Q: The target is antibiotic biosynthesis monooxygenase from Alphaproteobacteria: MTAHIIETVTFRLEDGVSKQRFLETVAASTEFIKNRPGFIARRLSCGEDGTWVEHIEWATLEAAQSAAAALPKTESVRPFLDCINGPSAVLRHSVLAVSA

The starting antibody Fv, numbered sequentially along each chain, is: VH: QVQLQQSDAELVKPGASVKISCKASGYTKDDGIMHWVKQKPEQGLEWIGYIDLEKGKTKYNEKFKGKATLTADKSSSTAYMQLNSLTSEDSAVYFCKMRRGDYWGQGTTLTVSS VL: DIVMTQSQKFMSTSLGNRVSVTCKASQNVYLKLAWFQQKPGQSPKTLIYSADLRHSGVPDRFTGSGSGTDFTLTINNVQSEDLAEYFCQQDYNPPYTFGGGTKLEIK

The predicted pose of the binder on its target:
Amino acid sequence: MTAHIIETVTFRLEDGVSKQRFLETVAASTEFIKNRPGFIARRLSCGEDGTWVEHIEWATLEAAQSAAAALPKTESVRPFLDCINGPSAVLRHSVLAVSA
Amino acid sequence: QVQLQQSDAELVKPGASVKISCKASGYTKDDGIMHWVKQKPEQGLEWIGYIDLEKGKTKYNEKFKGKATLTADKSSSTAYMQLNSLTSEDSAVYFCKMRRGDYWGQGTTLTVSS
Amino acid sequence: DIVMTQSQKFMSTSLGNRVSVTCKASQNVYLKLAWFQQKPGQSPKTLIYSADLRHSGVPDRFTGSGSGTDFTLTINNVQSEDLAEYFCQQDYNPPYTFGGGTKLEIK
Repeated sequence: MTAHIIETVTFRLEDGVSKQRFLETVAASTEFIKNRPGFIARRLSCGEDGTWVEHIEWATLEAAQSAAAALPKTESVRPFLDCINGPSAVLRHSVLAVSA
Repeated sequence: QVQLQQSDAELVKPGASVKISCKASGYTKDDGIMHWVKQKPEQGLEWIGYIDLEKGKTKYNEKFKGKATLTADKSSSTAYMQLNSLTSEDSAVYFCKMRRGDYWGQGTTLTVSS
Repeated sequence: DIVMTQSQKFMSTSLGNRVSVTCKASQNVYLKLAWFQQKPGQSPKTLIYSADLRHSGVPDRFTGSGSGTDFTLTINNVQSEDLAEYFCQQDYNPPYTFGGGTKLEIK
């Protein structure tokens, strides 16, 4: 069995962007991500302090990296990307060790 | 359709203060971020800061902290920029701009002259 | 601060030609790059946002390209009304800095 990759991104929204507006843009990003080779699962959450956490499971690191390269070139997800404060975004990749 | 109307040109003496206004109409409450931009002749454009017209939150270019103060009156949909301790270096055209869309004010010329 | 450099302060061309205005960022700004046109005595007008997306009502002859640090505004089939100054601006990280501008002259 090949170990899956967990992609975690923490970020904040740009000033003036409401949670509701952001969630409206998420639908297009979900459609993009679900159709990427190697996609397994996505969870997107928000803490009380306004910090968002993107958690995506990929079959391989290569799949995760290919999707990250394609994302900014996908016009339908530009509204989603525009909501995110770019400098606040922190991306990590890790090997899935335990799934329960 | 958003329209931005700025206050008239100002001629002021060094050391004074001035308050430039920018009244917005037709903007979407969901994104009321108003930017301010300075343009000196022959020197290009500088970003001063922004204010959220609905929430009042501000962000400043560090260069303009202490020089510019951004406020808003939500009831009149008007943003204000106060410029303090004026010098000849403050002589410029000042623009307001809504972040959402291509909506610029007409500009307000400030002349600081002794 | 992110420094935006437009290396050509002046460019001269003839009607119908193609010109390219360049802009270089001192740091990666991803796609957070806009192009503005300013005619004498007027407010700036947005031509391009997000590096390559044309603003509403902007003619197809204006094209943005690039990502990261190197960006280009291309004007095809230059018209007399394109006589203006062109600025880039990054909106990735405040302060949201502008390039120094490129004045386009038509001979």

A: Every structure and binding effect here is a computed prediction, not a measurement.

Q: The first trial swaps heavy D to Y at position 31 and heavy Y to I at 50. D31 grazes target G16, while Y50 hydrogen-bonds to and rests against target D15. Is it true that binding would be unaffected?

A: No, predicted binding drops sharply, and no reliable bound arrangement emerges. Isoleucine lacks the hydroxyl that suits a carboxylate, a plausible cause, though either swap could be responsible.

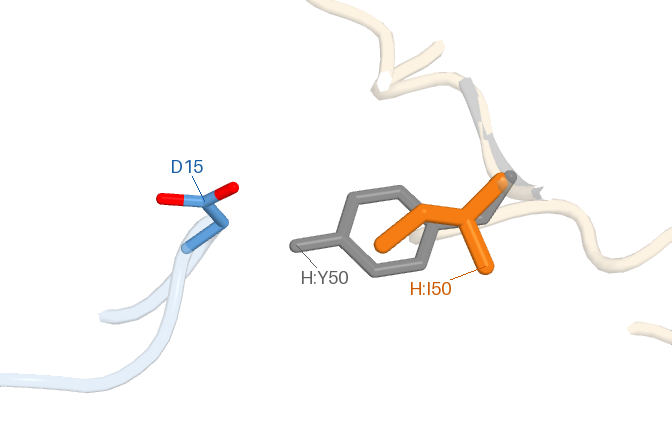
Heavy Y to I at 50 near target D15, overlaid on the parent's pose, with the old side chain gray, the new orange and the target blue. The close-ups each come from a single predicted structure, whose polar contacts are dashed; the text follows the consensus of the predictions, so the two can differ.

Q: Heavy I33 lies against target D15 and G16, and light L53 against target E75 and R78. Should pairing I to A at 33 with L to R at 53 be avoided?

A: Yes, modelled binding falls steeply, leaving the new contacts uncertain. Alanine may leave a gap, and arginine may repel target R78.

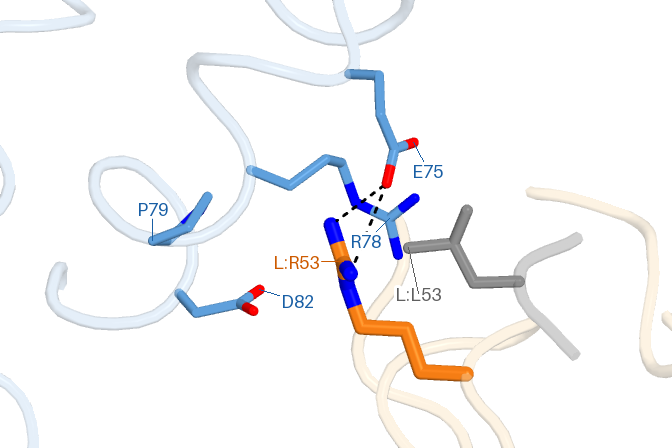
Light L to R at 53, with target E75, R78, P79 and D82.

Q: Next come heavy D to M at 30, heavy K to W at 59 and light K to R at 32. D30 hydrogen-bonds to target S18 and touches target R21, K59 brushes target D15, and K32 forms a salt bridge with target D82. Could this weaken the interaction?

A: Yes, it is predicted to weaken greatly, with no dependable placement. Losing the polar heavy 30 side chain or adding bulk could contribute.

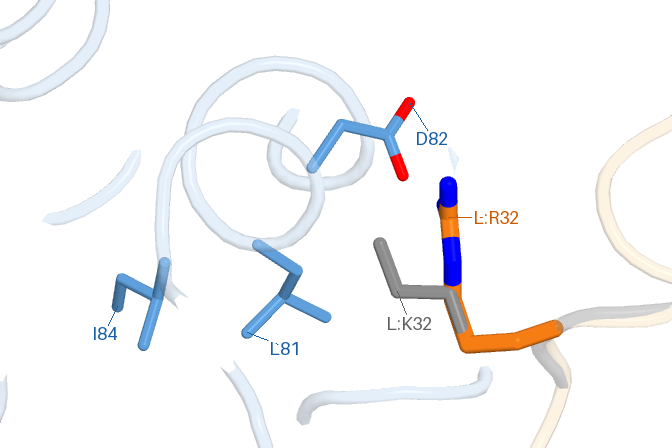
Light K to R at 32, overlaid on the parent's pose, with target L81, D82 and I84.

Q: What's the verdict on heavy I to W at 33, heavy R to K at 100 and light D to Y at 52? I33 meets target D15 and G16, R100 sits near the like-charged target R21, and D52 pairs with target R78.

A: Unfavorable: much weaker predicted binding and no trustworthy structure. Tryptophan may crowd the target loop, and tyrosine cannot keep the salt bridge.

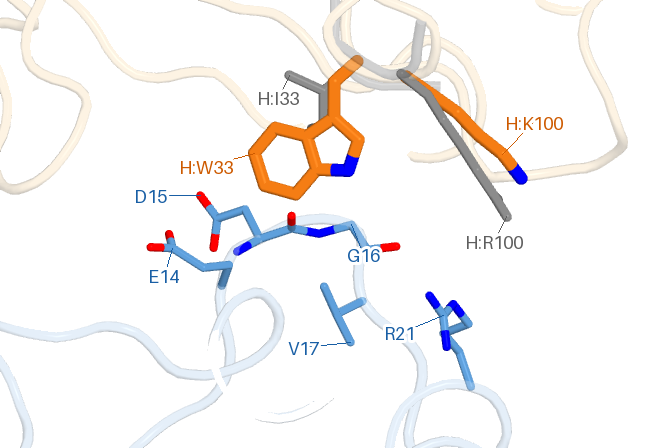
Heavy I to W at 33 and R to K at 100, overlaid on the parent's pose, with target E14 through V17 and R21.

Q: Heavy K59 skims target D15, light L53 contacts target E75 and R78, and light Y96 grazes target E14. Would K to S at 59, L to Y at 53 and Y to T at 96 leave binding unaffected?

A: No, computed binding plunges and the docking becomes uncertain. Light 53 has the most contact to lose, so a poorly fitting ring there is one possibility.

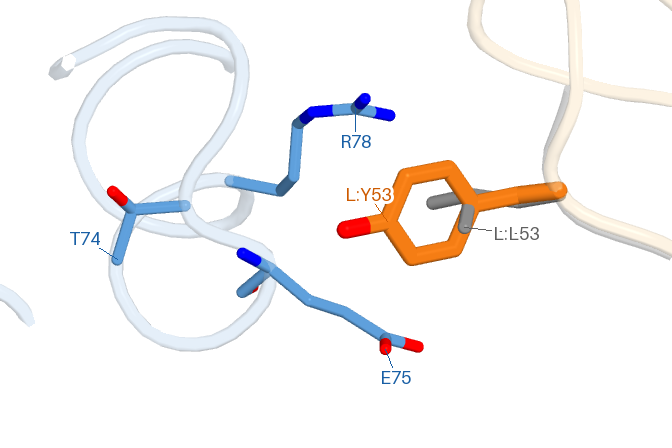
Light L to Y at 53, overlaid on the parent's pose, with target T74, E75 and R78.

Q: Should heavy D to I at 31, light L to R at 53 and light Y to I at 92 be avoided? D31 brushes target G16, L53 meets target E75 and R78, and Y92 covers target G86 and P87.

A: As a set, yes: predicted binding is far weaker, with no clear pose. Aromatic rings suit glycine and proline surfaces, so losing Y92 may hurt, as may arginine beside target R78.

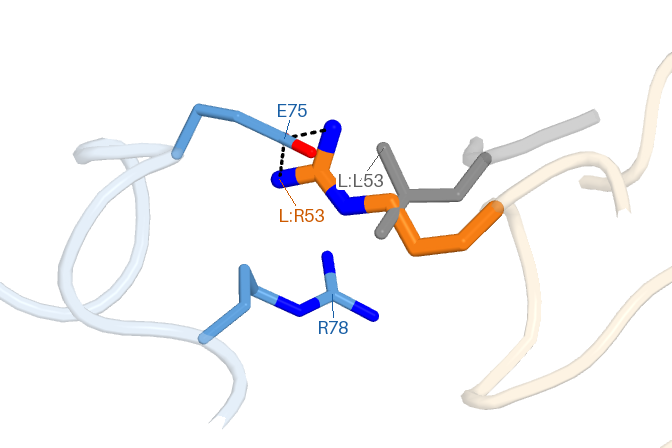
Light L to R at 53, with target E75 and R78.

Q: Heavy D30 touches target S18 and R21, and light K32 pairs with target D82. Could D to E at 30 with K to N at 32 weaken binding?

A: Yes, severely in the prediction, which offers no reliable contacts. Glutamate keeps its charge but reaches farther, while short, neutral asparagine gives up the salt bridge. Either might matter.

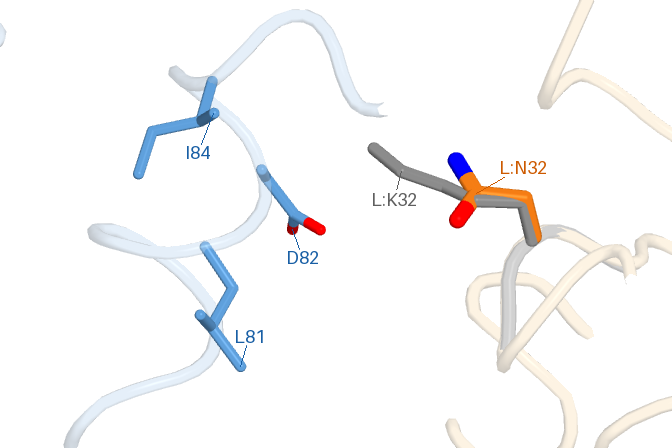
Light K to N at 32, overlaid on the parent's pose, with target L81, D82 and I84.

Q: What's the verdict on light L to F at 53 and light Y to T at 92? The leucine rests on target E75 and R78, the tyrosine on target G86 and P87.

A: Unfavorable: modelled binding is far weaker and the geometry unresolved. Phenylalanine may be too bulky, or threonine too small to cover the proline.

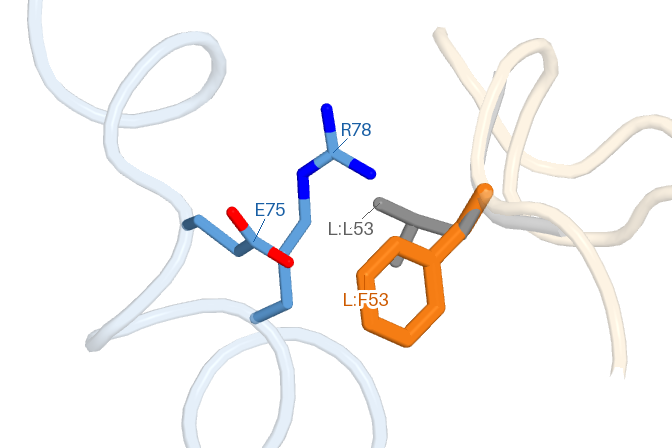
Light L to F at 53, overlaid on the parent's pose, with target E75 and R78.

Q: Heavy K57 lies against target D15 in a salt bridge, and light N93 touches target P87. Is it true that K to Y at 57 and N to F at 93 would change nothing?

A: No, expected binding drops heavily, without a convincing complex. Removing a positive partner for target D15 is a plausible reason, though the phenylalanine may also fit badly.

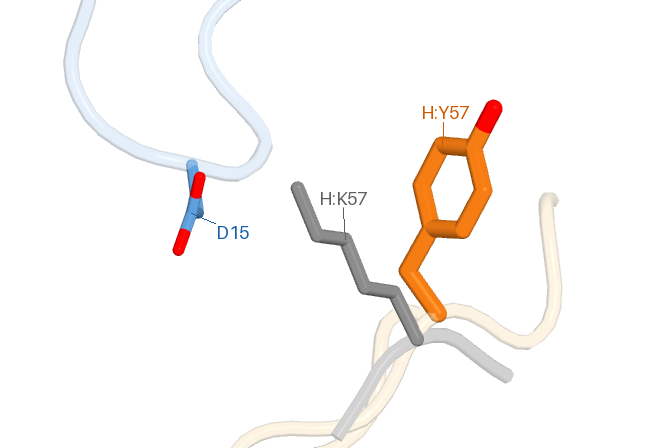
Heavy K to Y at 57, with target D15.

Q: Should heavy Y to V at 50, K to I at 57 and K to S at 59 be avoided? All three residues meet target D15, K59 only faintly.

A: Yes, together they cut predicted binding drastically, and no firm pose remains. The aspartate loses its hydrogen-bond donor and charge partner, which probably explains it.

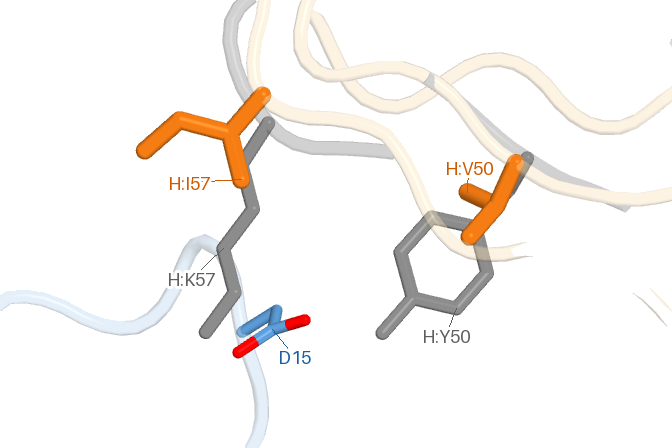
Heavy Y to V at 50 and K to I at 57, overlaid on the parent's pose, with target D15.

Q: Heavy I33 sits on target D15 and G16, and light L31 on target P72 and R78. Could I to H at 33 and L to F at 31 weaken the interaction?

A: Yes, a large loss is predicted, with the placement in doubt. Flat rings may fit poorly where branched aliphatic side chains sit.

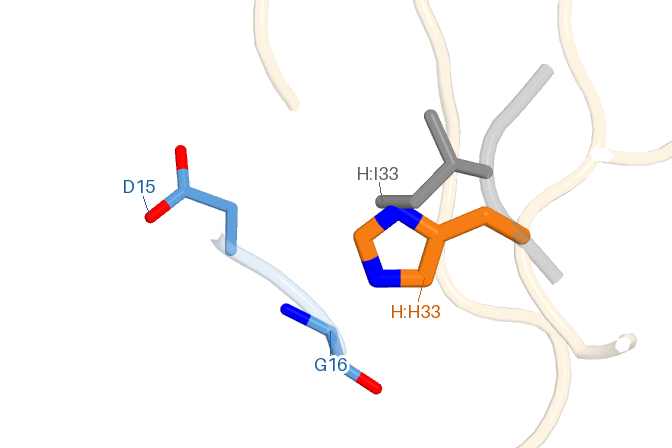
Heavy I to H at 33, with target D15 and G16.

Q: What's the verdict on heavy D to L at 31 and heavy I to N at 33? D31 skims target G16, while I33 presses against target D15 and G16.

A: Unfavorable: far weaker computed binding and no dependable contacts, so the starting design remains the parent sequence. Small, large and polar replacements at heavy 33 all accompany losses, suggesting isoleucine's shape matters, though none is tested alone.

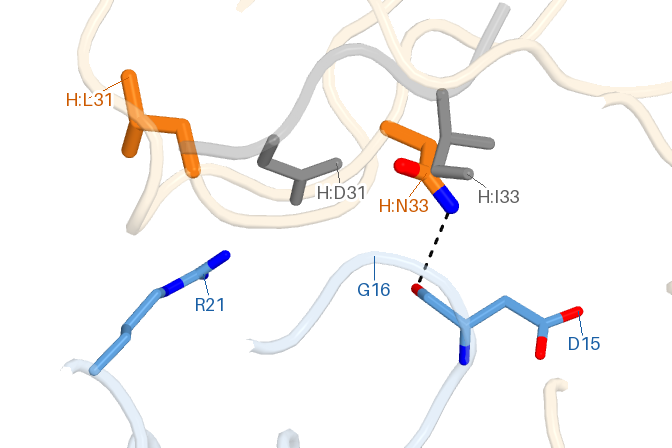
Heavy I to N at 33 and D to L at 31, with target D15, G16 and R21.

Q: Now take heavy G to P at 32, light Y to W at 30 and light D to T at 52. Only D52 has a steady contact, its salt bridge to target R78. Would binding be unaffected?

A: No, predicted binding rises, and this becomes the parent sequence. Heavy P32 settles against target G16, light T52 hydrogen-bonds to target R78, and light W30 makes no lasting contact. Proline may stiffen its loop while adding packing, but the credit cannot be divided.

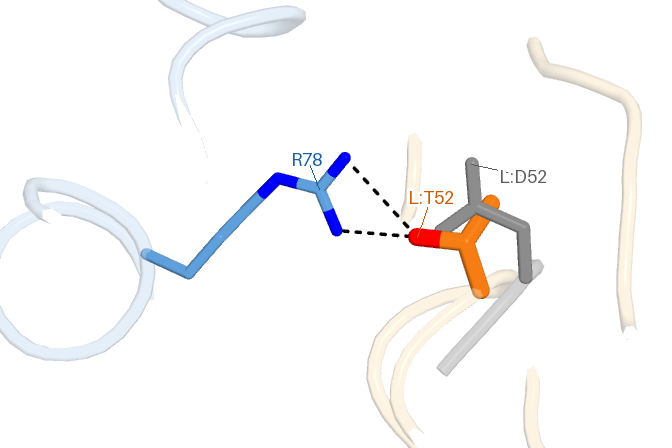
Light D to T at 52, with target R78.

Q: Should heavy P to K at 32, light Y to D at 92 and light Y to E at 96 be avoided? P32 meets target G16, Y92 covers target G86 and P87, and Y96 brushes target E14.

A: Yes, modelled binding drops steeply, with no settled arrangement. The swaps probably sacrifice packing and bring negative charge near target E14.

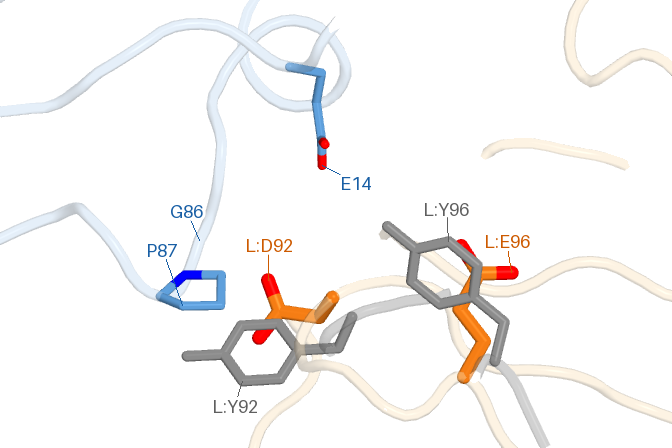
Light Y to D at 92 and Y to E at 96, with target E14, G86 and P87.

Q: Heavy R99 hydrogen-bonds to target D15's backbone, light T52 to target R78, and light L53 touches target E75 and R78. Could R to Q at 99, T to D at 52 and L to I at 53 weaken binding?

A: Yes, it is predicted to weaken, so the parent sequence stays. Light D52 regains its salt bridge, but heavy Q99 only grazes target D15, and light I53 contacts just target R78. The restored charge pair apparently brings too little benefit.

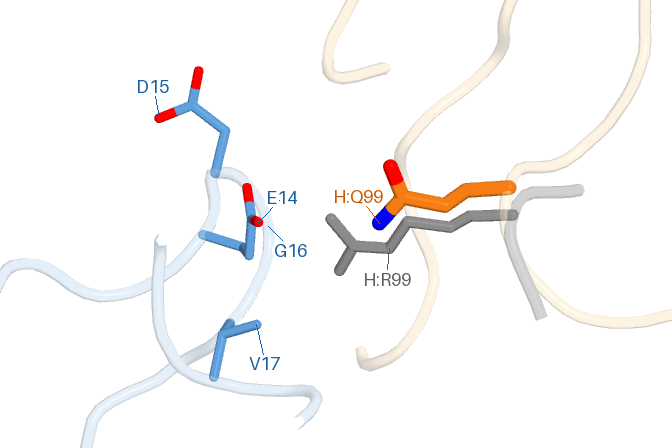
Heavy R to Q at 99, with target E14, D15, G16 and V17.

Q: What's the verdict on heavy K to S at 29 and light L to F at 33, where neither residue steadily touches the target?

A: Favorable: stronger predicted binding, and both join the parent sequence. Neither new residue makes steady contact, but light K32 gains a hydrogen bond to target I84's backbone, and light S50 one to target D82. The effect is probably indirect, through loop positioning.

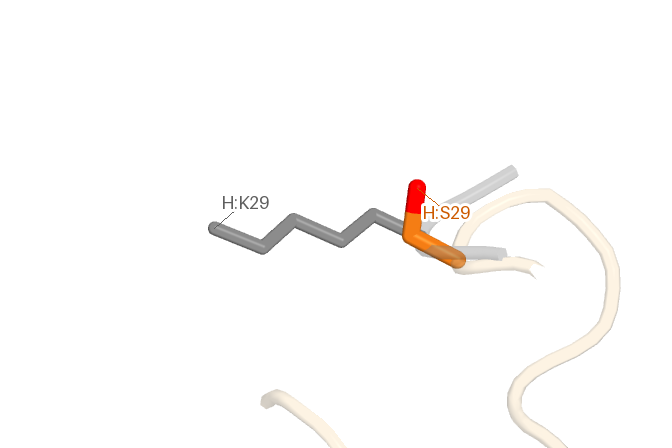
Heavy K to S at 29, with no target residue close enough to draw.

Q: Would heavy R to Q at 99 and light L to I at 53 leave this parent's binding unaffected? R99 bonds to target D15's backbone, and L53 rests on target E75 and R78.

A: No, computed binding rises, and both swaps carry forward. Heavy Q99 hardly reaches target D15, but light I53 keeps both contacts. Heavy R100 now leans on target R21, and light S50 on target R78. The same pair loses when combined with light D52, suggesting threonine suits that position better, although the intervening swaps at heavy 29 and light 33 could also explain the reversal.

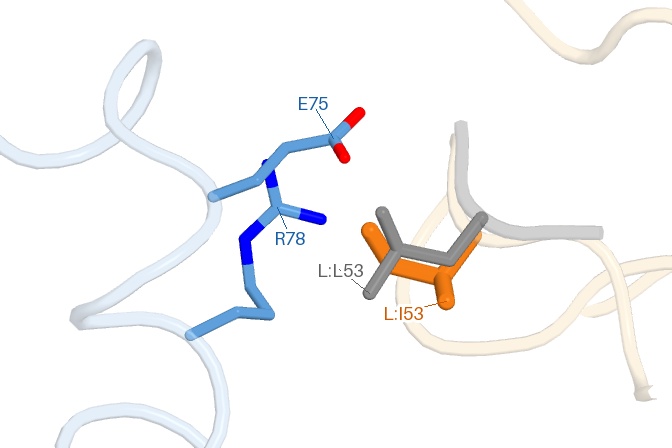
Light L to I at 53, with target E75 and R78.

Q: Should light V to I at 29 and light D to S at 91 be avoided? V29 has no steady contact, and D91 skims target E14.

A: Not necessarily; predicted binding is about the same, and the parent sequence stays. Light I29 remains out of steady contact and light S91 still skims target E14. Light S50 loses a hydrogen bond to target R78, apparently at little net cost.

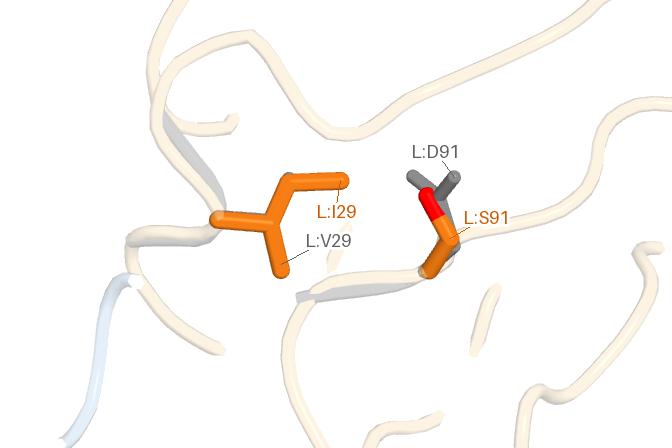
Light D to S at 91 and V to I at 29, with no target residue close enough to draw.

Q: Which design is best overall?

A: The one carrying heavy S29, P32 and Q99 with light W30, F33, T52 and I53. It has a confidently modelled interface and far better predicted binding than the start: VH: QVQLQQSDAELVKPGASVKISCKASGYTSDDPIMHWVKQKPEQGLEWIGYIDLEKGKTKYNEKFKGKATLTADKSSSTAYMQLNSLTSEDSAVYFCKMQRGDYWGQGTTLTVSS VL: DIVMTQSQKFMSTSLGNRVSVTCKASQNVWLKFAWFQQKPGQSPKTLIYSATIRHSGVPDRFTGSGSGTDFTLTINNVQSEDLAEYFCQQDYNPPYTFGGGTKLEIK

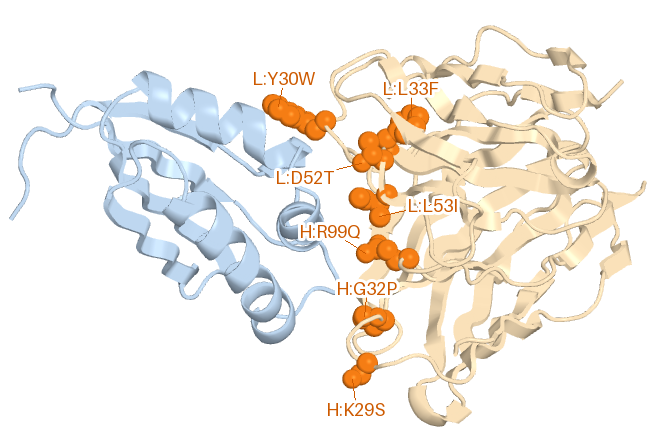
The final complex, target pale blue and binder pale orange, with side chains changed from the start as orange spheres.

Q: What does this target want from a binder?

A: Around target D15 and G16, the predictions favor a hydrogen-bond donor at heavy Y50, a positive charge at heavy K57, and compact nonpolar packing from heavy P32 and I33. Heavy D30 and R100 meet target R21.

Around target R78, they favor aliphatic light L31 and I53 beside small, hydrogen-bonding light S50 and T52. Light K32 supplies a long, positive side chain, ending up paired with target E14 and bonded to the backbone of target D82 and I84. Aromatic light Y92 covers target G86 and P87, with light N93 alongside.

They argue against stripping target D15 of polar partners, replacing heavy I33 or light K32 or Y92, and putting rings or arginine at light 53. Because every trial combines swaps, each of these preferences remains an inference.